Nanobody mutants against a Flavobacterium protein

Target, a T9SS type A sorting domain-containing protein from Flavobacterium sp.: ANIFFDTNPAIVTNTFNTEFVAALGNSAFDSGSFMMVPNPASDFVQIYLQNNTESIKSILIHDVLGKTIKMIDEVNSNQTQINTSELSQGVYMIEITTNDGLKQVKKLVIK

Starting nanobody binder, numbered sequentially along its chain: DVQLVESGGGLVQPGGSLRLSCAASESTISGDTMAWYRQGPGEQRELVAVILVGGASDYADSVKGRFTISRDNAKNMVYLLMSNLRPEDTAVYYCNRIYSSPWGQGTQVTVSS

This is the structural model for those sequences.
């Protein structure tokens, strides 16, 4: 382990994302995959589900410590726009839950 | 209604590259979010790449780092550059406005040794 001197983790995306996805039981081409654009974002980000027969139930935005900053519920669409104009510059994690209960998390950078 | 014609598909060995083209006629596509989709044998059509009006883009995880979507609004064209192709990329590829119909005929990409 190469982390004993780093008490402020850099953006720890690959380990966290891999273990989080495995815990949710999803695969690389499964339901719940989504696209975020633009990333980095400033005022907004568009979300598109890869499988257009799925619909988004909810979206959580977390900071790097895992604190939930924003929650959007009952989206009920395969796409949506998130207003990010009030978010400070930084790295966030976007968690999407589909109406079928599938979850996936991706990194969002606010610039 | 816009007419979209996909081209550039073919047979390629694993690790190879192809550039797909999407020519729009009858209407301009410069004001639209455009996308590439693919449909493999026995599978549903899936979103592969998206490009916004301003050029920002994203990709399905399975192709990220290997595929690049681009657009040329002056020519009314959208492109998909596919690199490091794998057998699982074998599919008919379609271009369209995001989540729209109708679909063109698509262009077949086959990755096989």
């Amino acid at each position: 382990a190469n982390i004993f001197f780093d008490t402020n983790p850099a953006i720890v995306t690959n380990t966290f994302n891999t273990e989080f996805v495995a815990a949710l039981g999803n695969s690389a081409f499964d339901s719940g995959s989504f696209m975020m654009v633009p990333n980095p974002a400033s005022d907004f980000v568009q979300i598109y589900l890869q499988n257009n027969t799925e619909s988004i139930k909810s979206i959580l935005i977390h900071d790097v410590l895992g604190k939930t900053i924003k929650m959007i519920d009952e989206v009920n669409s395969n796409q949506t726009q998130i207003n990010t104009s009030e978010l400070s510059q930084g790295v966030y994690m976007i968690e999407i839950t589909t109406n079928d209960g599938l979850k996936q998390v991706k990194k969002l950078v606010i610039k | 209604d816009v007419q979209l014609v996909e081209s550039g598909g073919g047979l390629v060995q694993p690790g190879g590259s192809l550039r797909l083209s999407c020519a729009a006629s009858e209407s301009t596509i410069s004001g639209d979010t455009m996308a590439w989709y693919r449909q493999g044998p026995g599978e549903q059509r899936e979103l592969v790449a998206v490009i916004l009006v301003g050029g920002a883009s994203d990709y399905a995880d399975s192709v990220k780092g290997r595929f690049t979507i681009s657009r040329d609004n002056a020519k009314n064209m959208v492109y998909l550059l596919m690199s490091n192709l794998r057998p699982e990329d074998t599919a008919v590829y379609y271009c369209n406005r995001i989540y729209s119909s109708p679909w063109g005929q698509g262009t077949q990409v086959t990755v096989s040794s």

All structures and effects here are computed by structure prediction, and none is measured in an assay.

What happens when the binder's Val50, in CDR2, changes to Leu?

Prediction: Computed binding goes down, and the starting sequence remains the best design so far. Val50 rests against the target's Met35 and Tyr48. Leucine keeps these contacts and also reaches Val37, so lost contact is not the explanation. The longer side chain may fit less comfortably against these target strands.

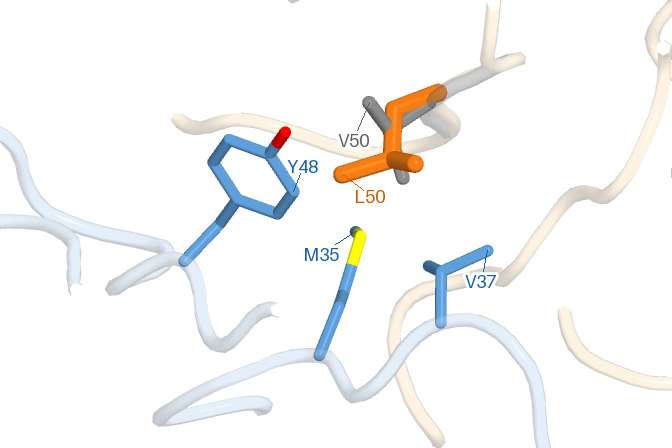
Val50 to Leu, with the old binder laid onto the new pose, showing the old side chain in gray, the new in orange and target Met35, Val37 and Tyr48 in blue. These views use one predicted model apiece and draw its polar contacts as dashes; the discussion ignores those that don't recur across predictions.

What is the effect of changing the binder's Asp58, also in CDR2, to Val?

Prediction: The mutant ranks far worse and is dropped. Asp58 lies against the target's Met35 and Met36 and hydrogen-bonds to the Met36 backbone. With valine, the binder cannot be placed reliably, so the cause is uncertain. A branched, hydrophobic side chain may be awkward beside exposed polar backbone.

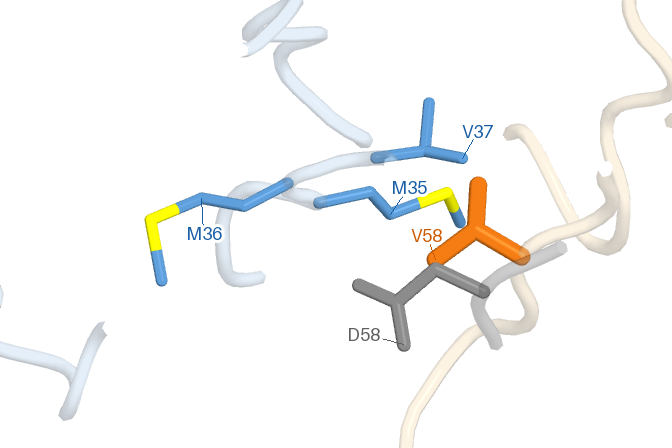
Asp58 to Val, with target Met35, Met36 and Val37.

How does the binder respond to Tyr99 to Asn in CDR3?

Prediction: This change is expected to enhance affinity, and the mutant becomes the best design so far. Tyrosine contacts the target's Tyr48, Asn52, Asn78 and Gln79, with hydrogen bonds to the backbone of Leu49 and Asn78. Asparagine gives up most of that spread and hydrogen-bonds to Asn78 and Gln79. A compact amide, able to both donate and accept hydrogen bonds, seems to match these polar partners better than a large ring.

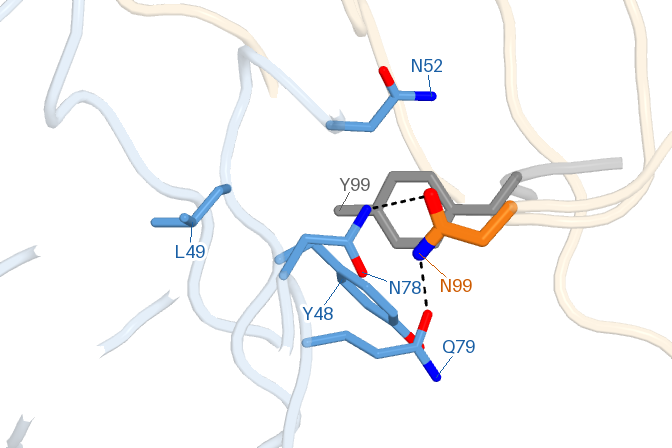
Tyr99 to Asn, with target Tyr48, Leu49, Asn52, Asn78 and Gln79.

With Asn99 in place, what does Ser57 to Ala do in the binder's CDR2?

Prediction: Computed binding stays about the same, and Ser57 is kept. Either residue only grazes the target's Val37, so the serine hydroxyl appears to add little to the interface.

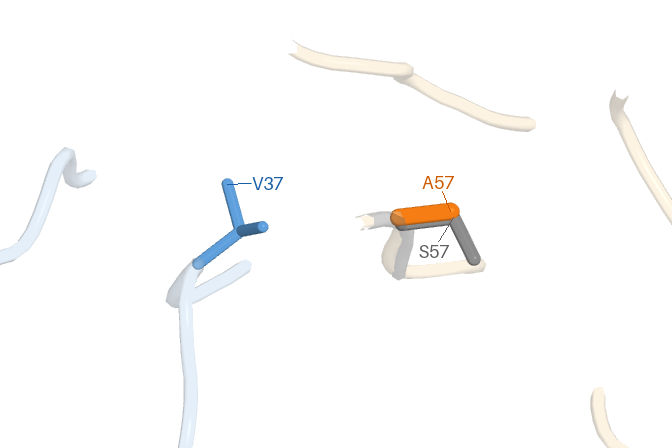
Ser57 to Ala, with target Val37.

How does a mutant with the binder's Asp58 changed to Ala compare?

Prediction: It ranks about level with the best design so far and is not carried forward. Alanine still touches the target's Met35 but loses the contact and backbone hydrogen bond with Met36. Elsewhere, binder Val50 loses contact with Met35, while binder Gln44 gains a hydrogen bond to target Thr53 and binder Leu47 meets target Tyr48. These shifts may offset one another. The Asp58 hydrogen bond appears dispensable, so its loss alone is unlikely to explain the valine result.

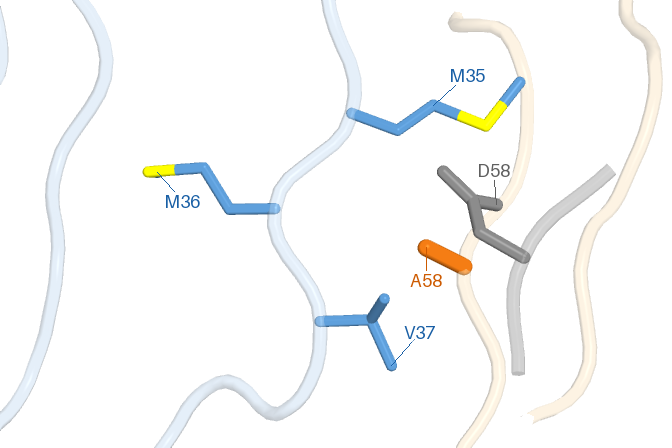
Asp58 to Ala, with target Met35, Met36 and Val37.

What follows from changing the binder's Asn99 to Phe?

Prediction: Computed binding falls sharply, so Asn99 stays. Phenylalanine lies against the target's Tyr48, Asn78 and Gln79, but its ring cannot form the hydrogen bonds that asparagine makes to Asn78 and Gln79. Nonpolar contact seems a poor substitute at this polar patch.

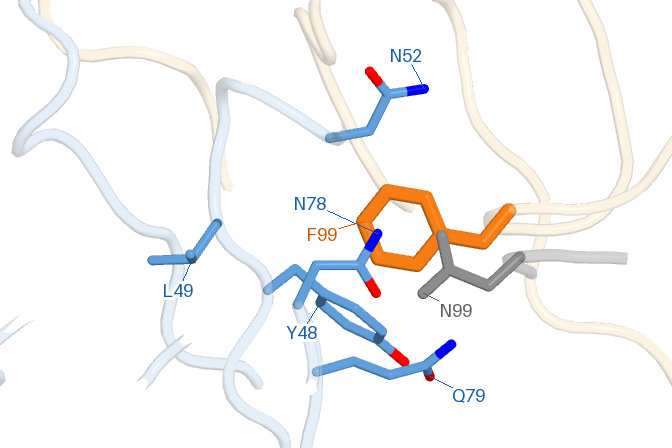
Asn99 to Phe, with target Tyr48, Leu49, Asn52, Asn78 and Gln79.

What about Asn99 to Ser at the same binder position?

Prediction: Serine is predicted to diminish binding and is not adopted. It keeps a hydrogen bond to the target's Gln79 but loses the one to Asn78. Being small and polar is apparently not enough, perhaps because the short hydroxyl side chain cannot span both partners.

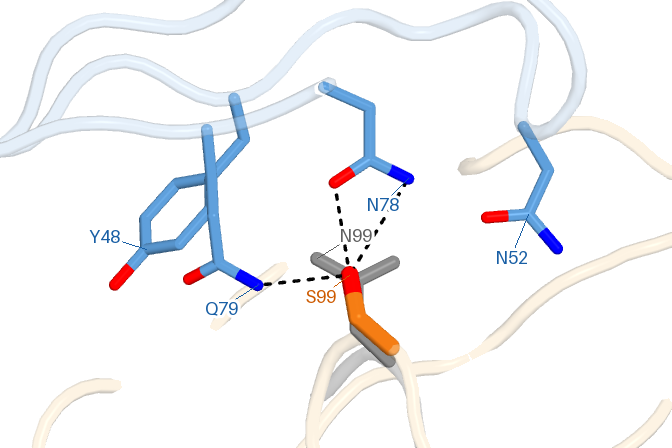
Asn99 to Ser, with target Tyr48, Asn52, Asn78 and Gln79.

How does the binder fare with Asn99 to His?

Prediction: The mutant ranks worse, and asparagine is retained. Histidine hydrogen-bonds to the backbone of the target's Leu49 and rests against Asn52, Asn78 and Gln79, much as the original tyrosine does. It lacks asparagine's hydrogen bonds to Asn78 and Gln79, which suggests that bonding to this pair matters more than touching a wider area.

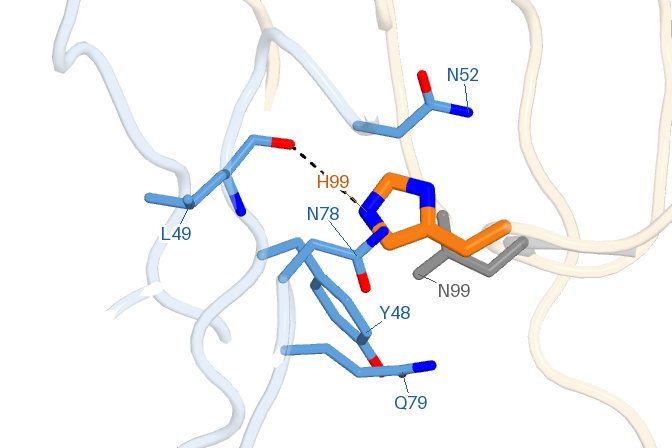
Asn99 to His, with target Tyr48, Leu49, Asn52, Asn78 and Gln79.

What happens when the binder's Leu52, in CDR2, becomes Asp?

Prediction: Computed binding goes up, and this mutant, carrying Asp52 and Asn99, is now the best design so far. Leucine and aspartate both sit against the target's Val37, and no new hydrogen bond or salt bridge appears at this position. The contacts do not explain the gain, though the result suggests that a large hydrophobic side chain is unnecessary here.

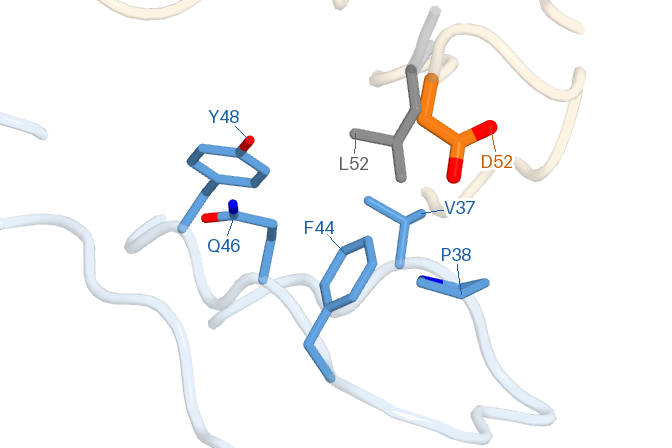
Leu52 to Asp, with target Val37, Pro38, Phe44, Gln46 and Tyr48.

On that background, what is the effect of Thr33 to Leu in the binder's CDR1?

Prediction: The change is computed to be strongly unfavorable, and Thr33 stays. Both residues contact the target's Tyr48, so the contacts alone do not account for the drop. Leucine may be too bulky beside this ring, which binder Val50 and Ile98 also press against.

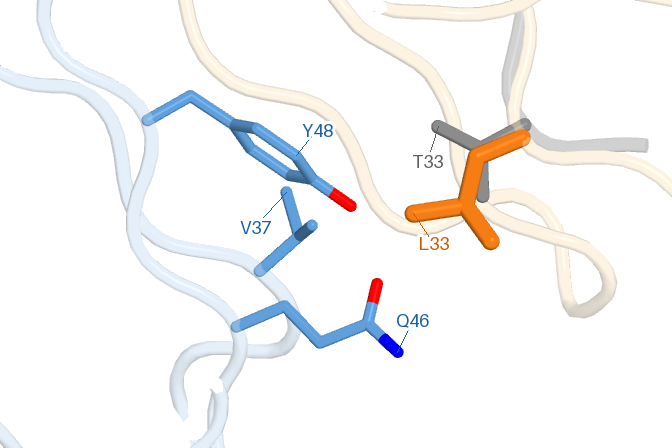
Thr33 to Leu, with target Val37, Gln46 and Tyr48.

Where does a mutant with the binder's Asp58 changed to Met rank?

Prediction: It ranks far below the best design so far and is set aside. Aspartate touches the target's Met35 and hydrogen-bonds to the Met36 backbone, whereas the methionine mutant yields no dependable model of the complex. Since alanine is tolerated, added hydrophobic bulk is a likelier cause than the missing bond.

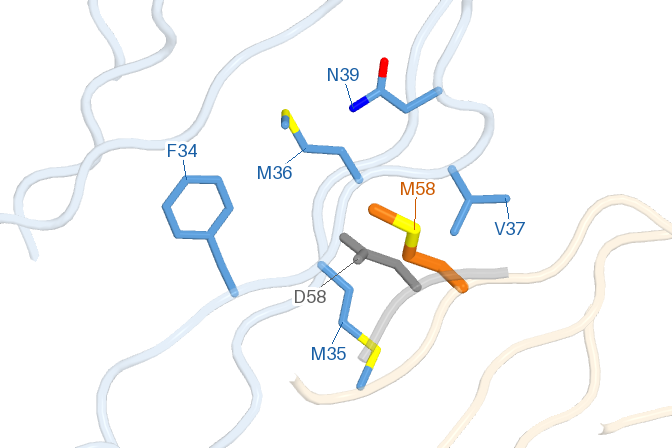
Asp58 to Met, with target Phe34, Met35, Met36, Val37 and Asn39.

What does Tyr59 to Leu do in the binder's CDR2?

Prediction: Expected affinity is essentially unchanged, and Tyr59 is kept. Tyrosine and leucine each make only glancing contact with the target's Met35, so the interface probably depends little on the aromatic ring.

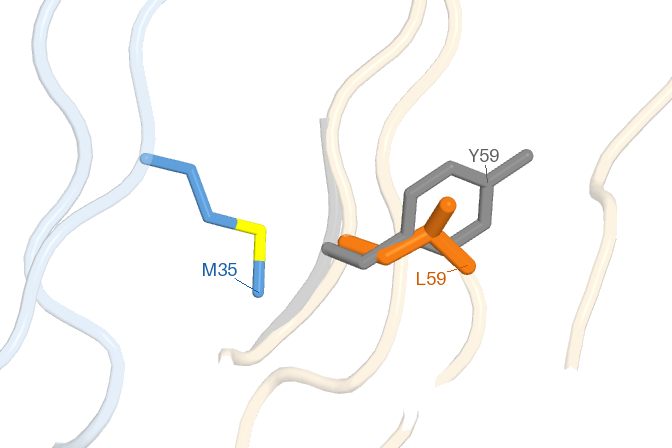
Tyr59 to Leu, with target Met35.

How does the binder respond to Ser57 to Phe?

Prediction: The change is computed to be neutral and is not carried forward. Serine skims the target's Val37, and the much larger phenylalanine merely brushes Met36 and Val37. This position seems to lie at the rim of the interface, with room for a ring but little for it to grip.

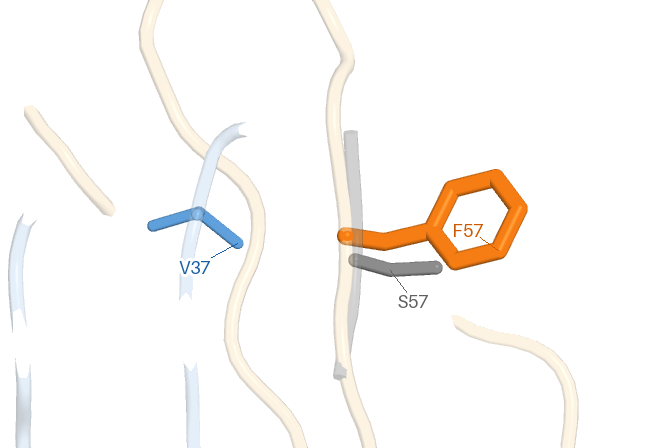
Ser57 to Phe, with target Val37.

What is the outcome of changing the binder's Val50 to Ser?

Prediction: Serine is expected to reduce affinity greatly, so valine stays. In the best design so far, Val50 nestles against the target's Met35, Val37 and Tyr48. The mutant docks in a different orientation, with Ser50 only faintly contacting target Lys67. A small polar residue probably cannot hold the hydrophobic patch. Taken with the leucine result, this suggests that both size and nonpolar character matter.

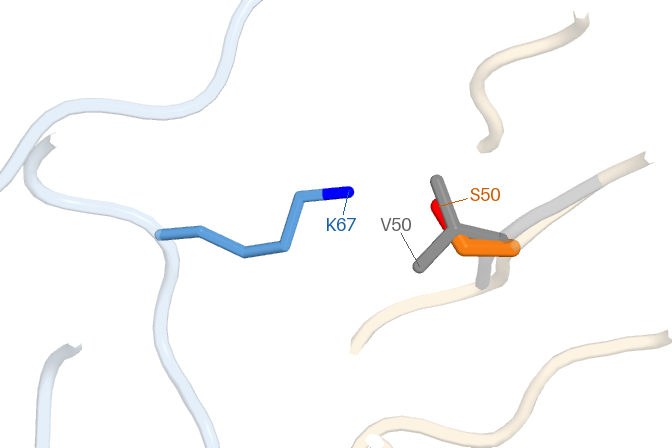
Val50 to Ser, with the old binder laid onto the new pose and target Lys67 drawn.

What happens with Ile98 to Gly in the binder's CDR3?

Prediction: Computed binding drops steeply, and Ile98 is retained. Isoleucine leans on the target's Tyr48, while glycine loses that contact and just grazes Gln79. The neighboring binder Asn99 also trades its hydrogen bonds to Asn78 and Gln79 for one to target Asn52. Ile98 therefore seems both to cover Tyr48 and to help position Asn99, which a flexible glycine may fail to do.

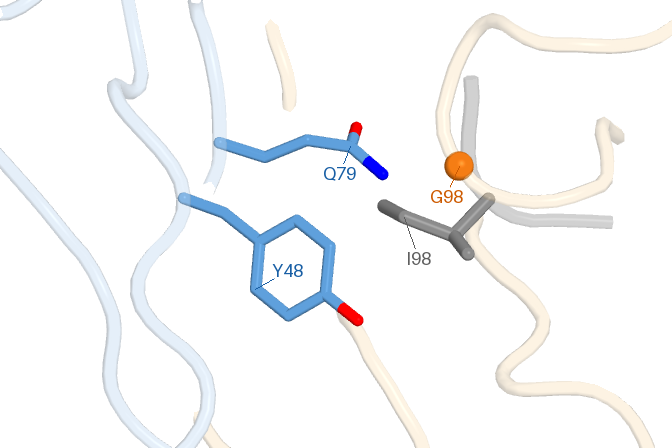
Ile98 to Gly, with target Tyr48 and Gln79.

What does the binder's Ser57 to Ala change do now that Asp52 is present as well as Asn99?

Prediction: The ranking again holds about steady, and serine stays. Both residues remain at the fringe of the target's Val37, so Asp52 does not appear to make this position any more important.

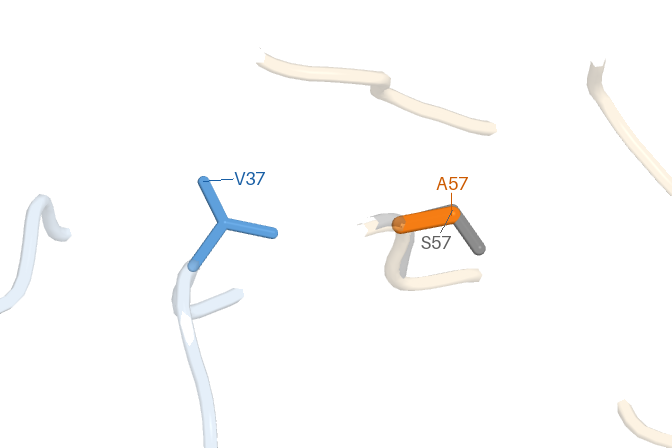
Ser57 to Ala, with target Val37.

How does the binder fare with Asp58 to Leu?

Prediction: Leucine is predicted to diminish binding severely and is not adopted. Aspartate's contact with the target's Met35 and hydrogen bond to the Met36 backbone give way to a complex that cannot be modelled with confidence. Valine, methionine and leucine all behave this way while alanine does not, suggesting that this spot tolerates little hydrophobic bulk.

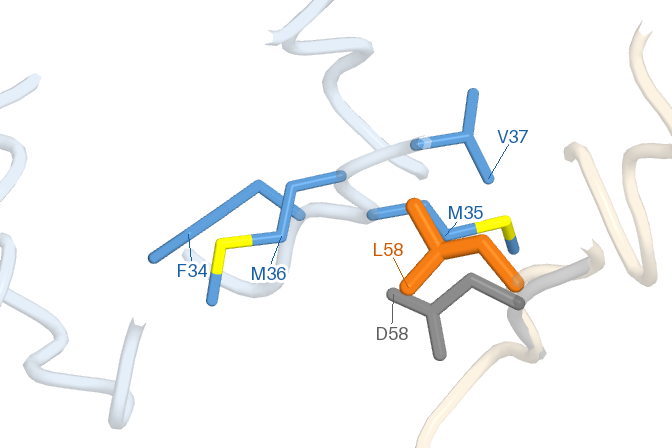
Asp58 to Leu, with the variant laid onto the earlier design's pose and target Phe34, Met35, Met36 and Val37 drawn.

The best design overall combines Tyr99 to Asn with Leu52 to Asp. It ranks far better than the starting nanobody, and its interface is predicted with confidence.

Final sequence: DVQLVESGGGLVQPGGSLRLSCAASESTISGDTMAWYRQGPGEQRELVAVIDVGGASDYADSVKGRFTISRDNAKNMVYLLMSNLRPEDTAVYYCNRINSSPWGQGTQVTVSS

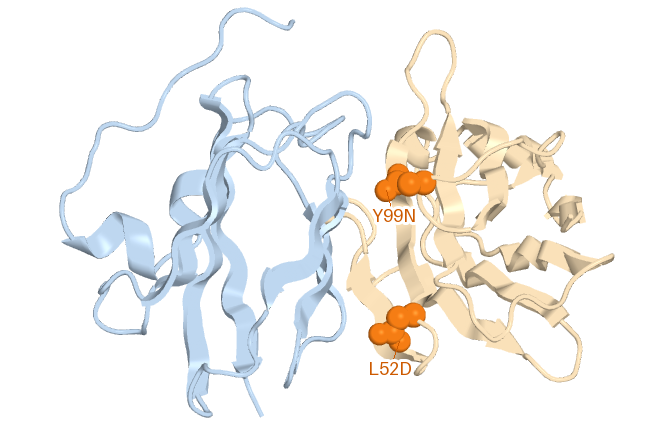
The whole final complex, with the target in pale blue, the binder in pale orange and the side chains that differ from the start as orange spheres.

Against this target, the predictions favor closely fitted packing on the strand residues Met35, Val37 and Tyr48. The binder supplies it through a compact hydrophobic Val50, a small Thr33 and the side chain of Ile98. At binder position 99 they favor an amide that hydrogen-bonds to both Asn78 and Gln79 of the target. Aspartate is preferred to leucine at binder position 52, for reasons the contacts leave open, and position 58 accepts aspartate or alanine.

Other modelled contacts go untested. Binder Glu46 hydrogen-bonds to target Gln50, and binder Leu47 pairs its backbone with Gln50 while resting on Met35. Binder Ala56 meets target Pro38, and binder Asp61 forms a salt bridge with target Lys106, although the like-charged binder Lys64 lies close by.

The predictions argue against larger hydrophobic residues at binder positions 33 and 58, leucine or serine at 50, glycine at 98, and rings or serine at 99. The changes tried at the peripheral positions 57 and 59 make little difference to computed binding.